Side-chain choices for a minibinder against LolB

The binder covers a patch of β-sheet, the neighboring loops and part of a helix on LolB, an outer-membrane lipoprotein from Moraxellaceae. This surface is rich in glycines and aliphatic side chains, with scattered polar groups. The 82-residue binder meets it with helices 1 and 3. All structures and binding outcomes here come from computation, not measurement.

Target sequence: MINLRISSLLLCLSLTGLVGCQTIKTAPSIPANSNVPSAEQFKITGKIGVRTPKQNGSAFYGWTQVGDQFAIDLTGALGIGQTSIRGQAGDVTLTSSKTGTIKAETPEELLFKATGWQAPITHLISWVNGQAVTSSAKVEKDAQGRNESIQEGGWSATLHYENESAKYPNKLNLIDDAQENRVTLTIQSRE

Starting binder, the first lead: QHLTAPEFKRAFEQFFDEMLALGEEAGRKGTLTEEQLRERFDQNFERFVREKADTEEFQLSANFFFNILRQLVIQAYRRRAQ

Modelled complex:
Amino acid sequence: MINLRISSLLLCLSLTGLVGCQTIKTAPSIPANSNVPSAEQFKITGKIGVRTPKQNGSAFYGWTQVGDQFAIDLTGALGIGQTSIRGQAGDVTLTSSKTGTIKAETPEELLFKATGWQAPITHLISWVNGQAVTSSAKVEKDAQGRNESIQEGGWSATLHYENESAKYPNKLNLIDDAQENRVTLTIQSRE
Amino acid sequence: QHLTAPEFKRAFEQFFDEMLALGEEAGRKGTLTEEQLRERFDQNFERFVREKADTEEFQLSANFFFNILRQLVIQAYRRRAQ
């Protein structure tokens, strides 16, 4: 009886220690807007991985989206390269923690201009919430009726869900039609 | 010797500060063209990764930010060259 309670306490402490060691950036603040559909709002953190024939890269992110308005924070796995991307359609700005800004009209243009990586950011806005962007999208559903595969805009996305009751995906695997560029978006937290 | 995450972060920030200073000076004095500065940055970044990024995790993080950092250095140059 006494030993069982001590064992349970030790097990709980062990699990707490493992969970408490992750450094995950809190997503940047943008006020929620009830006039914006839920499919166009999210607040997530996680890791992005990009693979091309030339090079692979990865970063941690915090991403808040409210309609066309967004804020993205990027940092290296080891806390390097802190970078903020802020804006809305037609007016996007990247700032570093130390200096300078880079401007563009779209998140895709900014990402490519700044990093050389290609990623379908505009489509990702809907895909993060498990939704296709266009009516012409080729969609496959899982046994729970959730979108599991979406093909549109020159990319294919595989959406993974943590369990049968999850409403939103916790991981997206993207590949372009040429099978040259791959993006993995892991969603570690969603508010 | 394997750098810890804080040690690598400090080395990376020091590297970037040095490159920003190079860009600003080159722009102010006209000692390099923008193309020459890009080449200088690429060579220095490659050396930094080779000498300091001794794990795949360090390499992947550095690679992700390479072009961002280069563009910021070029902008520092352009501001001084005006």
């Amino acid at each position: 009886m006494i030993n069982l309670r001590i064992s349970s306490l030790l097990l709980c402490l062990s699990l707490t220690g493992l969970v408490g060691c992750q450094t995950i950036k809190t997503a940047p603040s943008i006020p929620a807007n009830s006039n914006v559909p839920s499919a166009e709002q999210f607040k997530i953190t996680g890791k992005i991985g990009v693979r091309t024939p030339k090079q692979n890269g990865s970063a941690f992110y915090g991403w808040t989206q409210v309609g066309d308005q967004f804020a993205i924070d990027l940092t290296g796995a080891l806390g390097i390269g802190q970078t903020s991307i802020r804006g809305q359609a037609g007016d996007v700005t990247l700032t570093s923690s130390k200096t300078g800004t880079i401007k563009a009209e779209t998140p895709e243009e900014l990402l490519f201009k700044a990093t050389g990586w290609q990623a379908p950011i505009t489509h990702l806005i809907s895909w993060v919430n498990g939704q296709a962007v266009t009516s012409s999208a080729k969609v496959e559903k899982d046994a729970q009726g959730r979108n599991e595969s979406i093909q549109e805009g020159g990319w294919s996305a595989t959406l993974h869900y943590e369990n049968e009751s999850a409403k939103y995906p916790n991981k997206l695997n993207l590949i372009d039609d040429a099978q040259e560029n791959r993006v993995t978006l892991t969603i570690q937290s969603r508010e | 010797q394997h750098l810890t995450a804080p040690e690598f972060k400090r080395a990376f920030e020091q590297f970037f500060d040095e490159m920003l200073a190079l860009g600003e000076e080159a722009g102010r004095k006209g000692t390099l063209t923008e193309e020459q500065l890009r080449e200088r940055f690429d060579q220095n970044f490659e050396r930094f990764v080779r000498e300091k990024a001794d794990t795949e995790e360090f390499q992947l993080s550095a690679n992700f930010f390479f072009n961002i950092l280069r563009q910021l250095v070029i902008q520092a140059y352009r501001r001084r060259a005006q």

1. K9L+D17Q scores far below the starting design. In the binder's helix 1, K9 grazes the target's L78–I80 loop and D17 forms a salt bridge with target K98. The variant cannot be placed reliably, so its contacts are unknown. Losing the charge pair is a plausible cause, but the two effects cannot be separated.

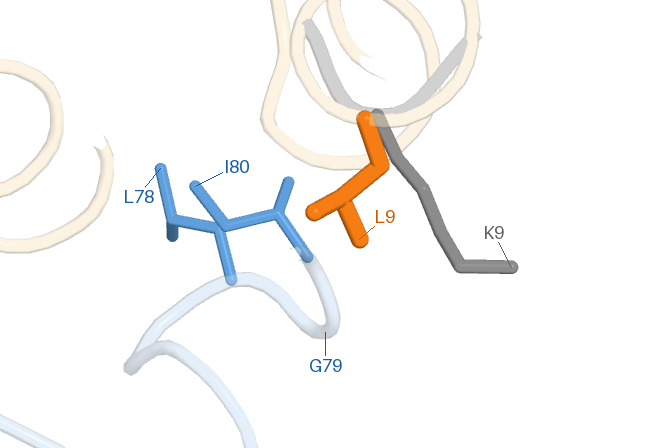
K9L, overlaid on the earlier pose, is shown near target L78, G79 and I80, with the old side chain gray, the new one orange and target residues blue. Only one of the repeated predictions is pictured each time, with dashes for its possible hydrogen bonds; only those that persist from model to model count as bonds in the text.

2. N63Y+Q71A is predicted to bind more tightly and becomes the current lead. On helix 3, N63 hydrogen-bonds to target Q55 and the N56 backbone, while Q71 rests on target I102 and bonds to the K113 backbone. Both replacements only brush these partners. Elsewhere, binder F12 and L72 gain contact with target G81 and I102, while binder F64 and I68 lose target W117 and T115. These exchanges do not clearly explain the gain.

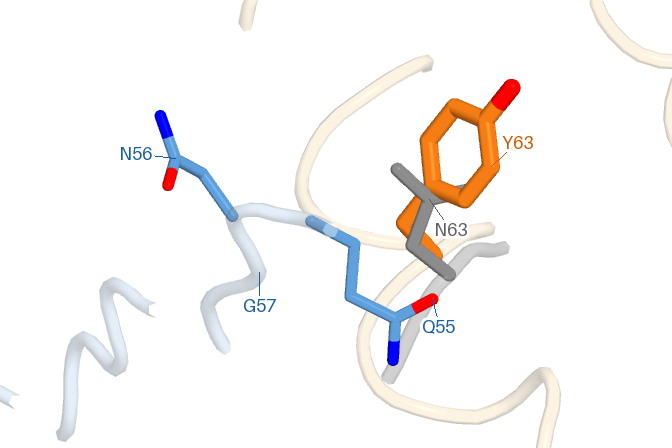
N63Y is shown beside target Q55, N56 and G57.

3. With F65I+Q75A, computed binding goes down sharply. The F65 ring, on helix 3, spans target A59, L74, T75, G76 and G81, whereas isoleucine reaches only G81. A75 also gives up the glutamine's hydrogen bond to the backbone of target T101. Either loss could contribute.

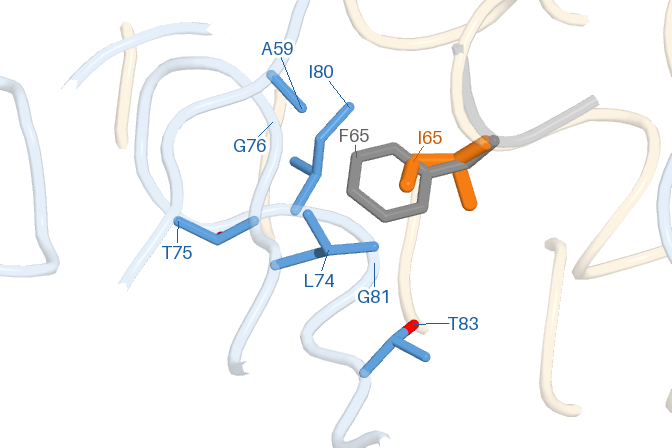
F65I is shown among target A59, L74, T75, G76 and G81.

4. F65L alone is far inferior to the current lead by the score. The ring's packing on the sheet and loop gives way to no dependable binding arrangement. Since leucine is also hydrophobic, shape probably matters: a broad aromatic face can lie against the backbone that glycines leave exposed.

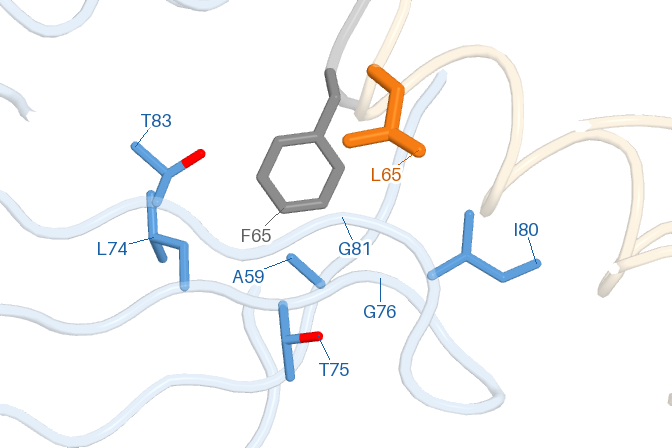
F65L is shown with target A59, L74–G76, I80 and G81.

5. K9W is predicted to destabilize the complex severely. In the current lead, binder K9 lies against target I80; with tryptophan, the binder's position becomes uncertain. The rigid indole may fit poorly where a slender, flexible chain runs beside the loop.

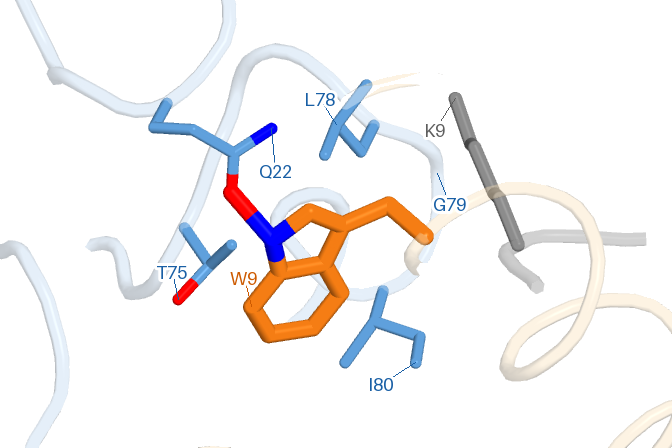
K9W is shown near target T75 and L78–I80.

6. S61A scores below the current lead. This helix 3 serine nestles against target G76, A77 and I80 and hydrogen-bonds to the A77 backbone. Alanine still touches G76 and I80 but cannot make that bond, suggesting that the hydroxyl helps secure the loop.

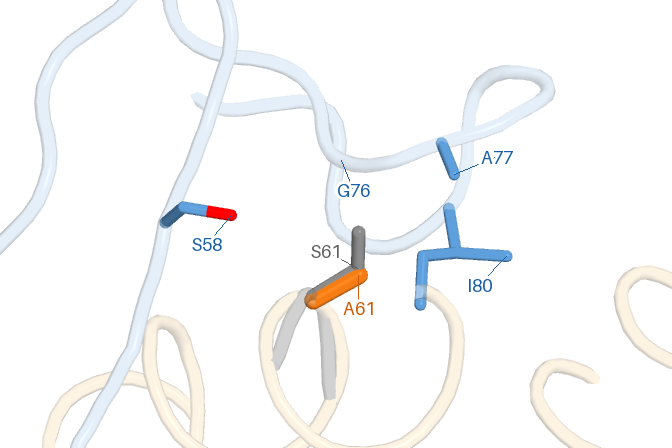
S61A is shown with target S58, G76, A77 and I80.

7. F65I+N67Y is predicted to bind much more weakly. It removes both the F65 ring and the helix 3 asparagine that bonds to the backbone of target T115. No trustworthy model of the new contacts emerges. The result agrees with the other mutations of F65, although the tyrosine may share responsibility.

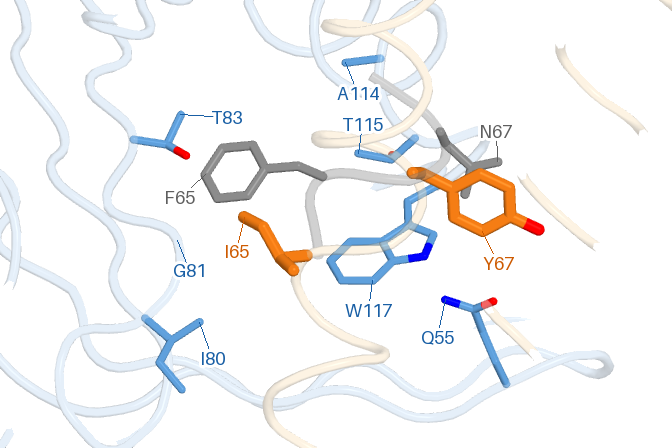
F65I+N67Y is shown with target Q55, I80, G81, A114, T115 and W117.

8. Computed binding falls steeply with D17I. The binder's aspartate touches target K98 and pairs with its charge, whereas the isoleucine variant has no reliable placement. This single mutation supports the inference that the salt bridge anchors helix 1.

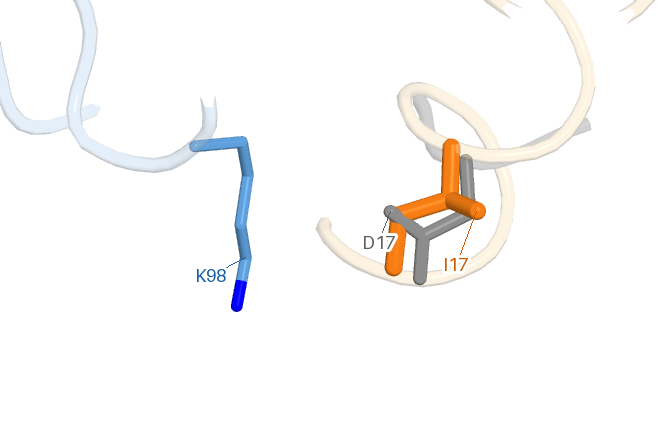
D17I is shown opposite target K98.

9. F16E scores far above the current lead and replaces it. On helix 1, F16 leans on target K98, while the glutamate contacts T99 instead. Binder L69 and A71 gain packing with target T99 and A114, although binder F12 loses G81 and N67 loses its hydrogen bond. An acid may suit the polar, positively charged surroundings of K98 better than a ring, but no new salt bridge is modelled.

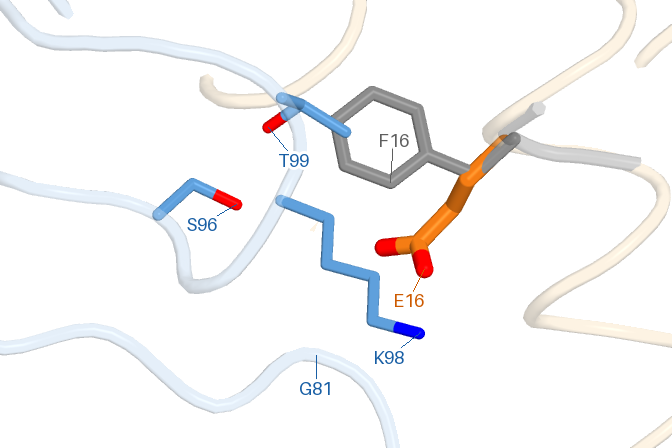
F16E is shown near target G81, S96, K98 and T99.

10. S61A, made on the new lead, is again inferior by the score. This time alanine preserves the packing against target G76, A77 and I80, and only the hydrogen bond disappears. That strengthens the case for the serine hydroxyl.

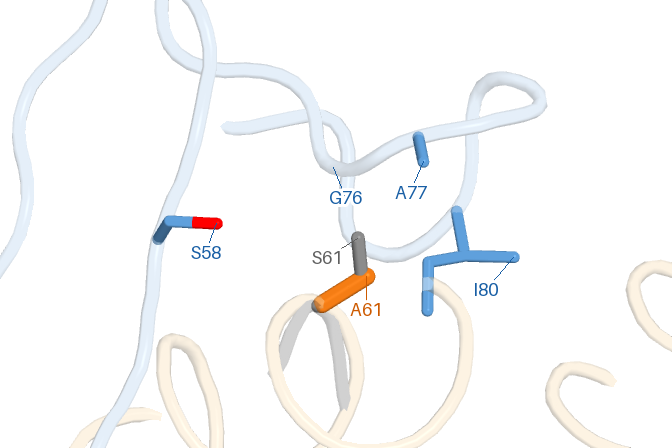
S61A is shown against target G76, A77 and I80.

11. N67P leaves computed binding essentially unchanged and is not retained. Asparagine and proline both touch target T115, and the current lead already lacks the hydrogen bond here, so there may be little to lose. Proline usually strains a helix, but no clear penalty appears.

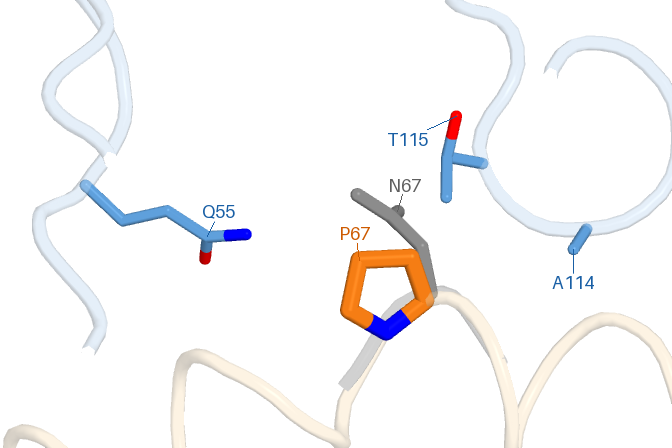
N67P is shown with target Q55, A114 and T115.

12. F58K+Y63N is predicted to stabilize the complex and is carried forward. On helix 3, lysine keeps the phenylalanine's contact with target L78, presumably through its aliphatic stem. Restored N63 touches target Q55, as tyrosine does, and recovers the hydrogen bond to the N56 backbone. Either mutation could supply the gain, which also cautions against crediting tyrosine for variant 2.

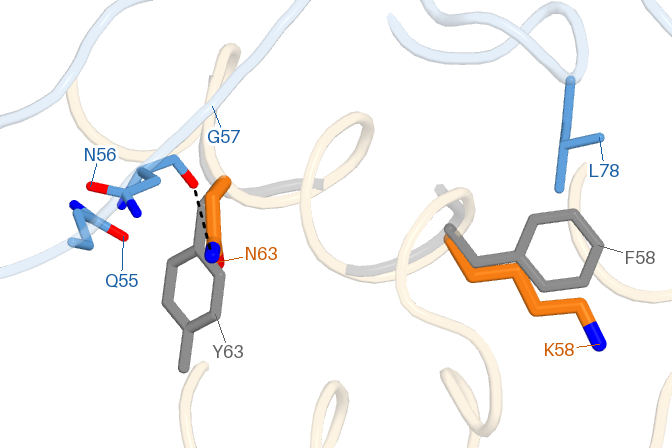
F58K+Y63N is shown beside target Q55, N56, G57 and L78.

13. F8W scores about level with the current lead, which keeps F8. Both rings reach from helix 1 to target L78 and I80. Tryptophan adds a hydrogen bond to the target's A77 backbone, but binder K58 loses contact with L78, so the effects may cancel.

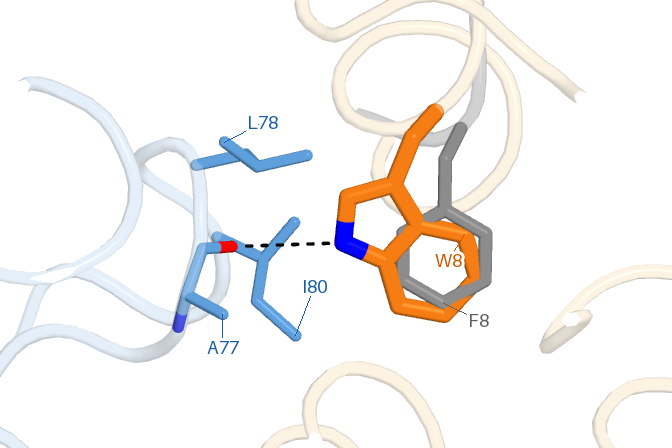
F8W is shown with target A77, L78 and I80.

14. E16K lowers computed binding. The glutamate rests against target T99, and lysine forms a hydrogen bond to that same residue. Its positive charge near target K98 probably costs more than the bond returns, consistent with glutamate also outscoring phenylalanine here.

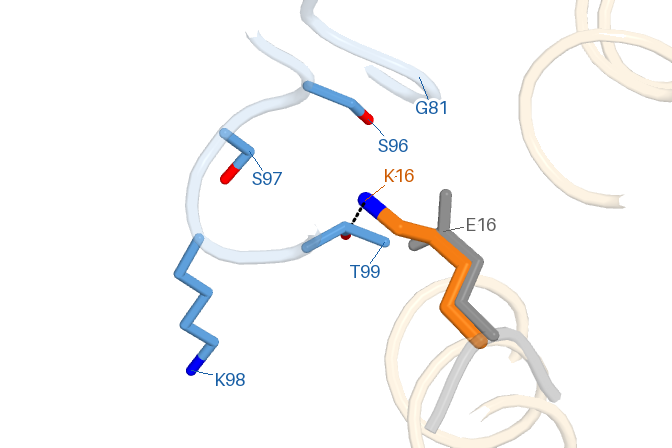
E16K is shown near target G81 and S96–T99.

15. K9L+F65V scores far below the current lead. Binder L9 keeps the lysine's contact with target I80 but loses G79. Of the ring's partners, V65 retains only target G81, and neighboring binder F64 parts from target I48. The lost aromatic packing is a likely cause, though K9L is never tested alone.

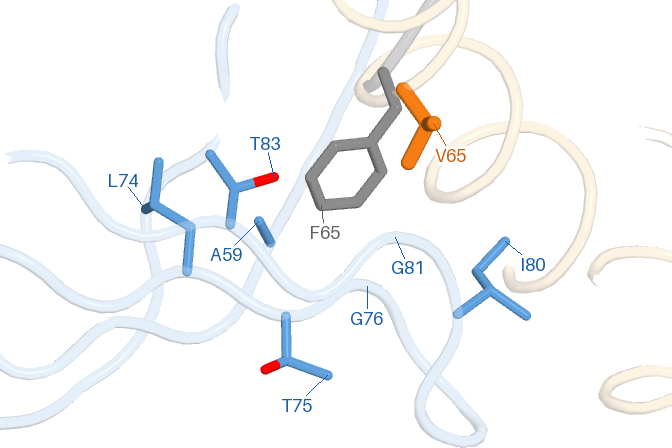
F65V is shown among target A59, L74, T75, G76 and G81.

The best design overall is variant 12, which differs from the start by F16E+F58K+Q71A. It scores far above the starting design, and its interface is predicted with confidence.

Final sequence: QHLTAPEFKRAFEQFEDEMLALGEEAGRKGTLTEEQLRERFDQNFERFVREKADTEEKQLSANFFFNILRALVIQAYRRRAQ

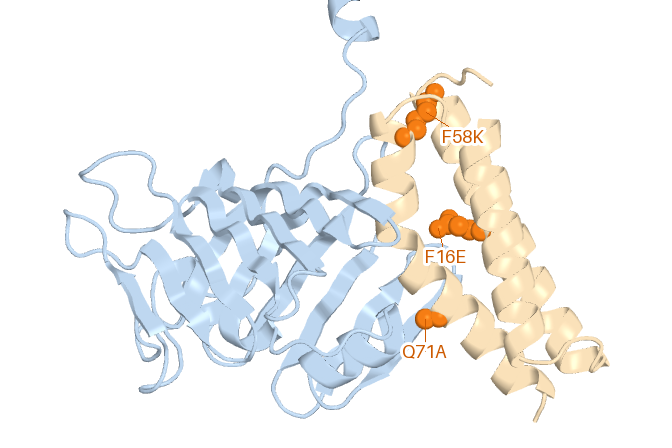
The final complex is shown with the target pale blue, the binder pale orange and the side chains of F16E+F58K+Q71A as orange spheres.

The predictions favor a hydrophobic center on binder helix 3, with phenylalanine at 65 covering the target's sheet and glycine-rich loop. Every variant with an aliphatic residue there scores far lower. Binder L60, F64, I68 and L72 extend this surface in the models, though none is varied. Beside the center, serine is favored at 61 for its apparent hold on the target backbone, and asparagine at 63 offers a similar bond. K58 and A71 belong to the best design, but each arrives with another mutation, so their individual value is unknown.

On helix 1, the predictions favor acids at 16 and 17, facing target K98 and T99, and lysine at 9 beside the L78–I80 loop. Position 8 accepts either phenylalanine or tryptophan. They argue against a positive charge or a phenyl ring at 16, removing the acid at 17, and a bulky ring at 9.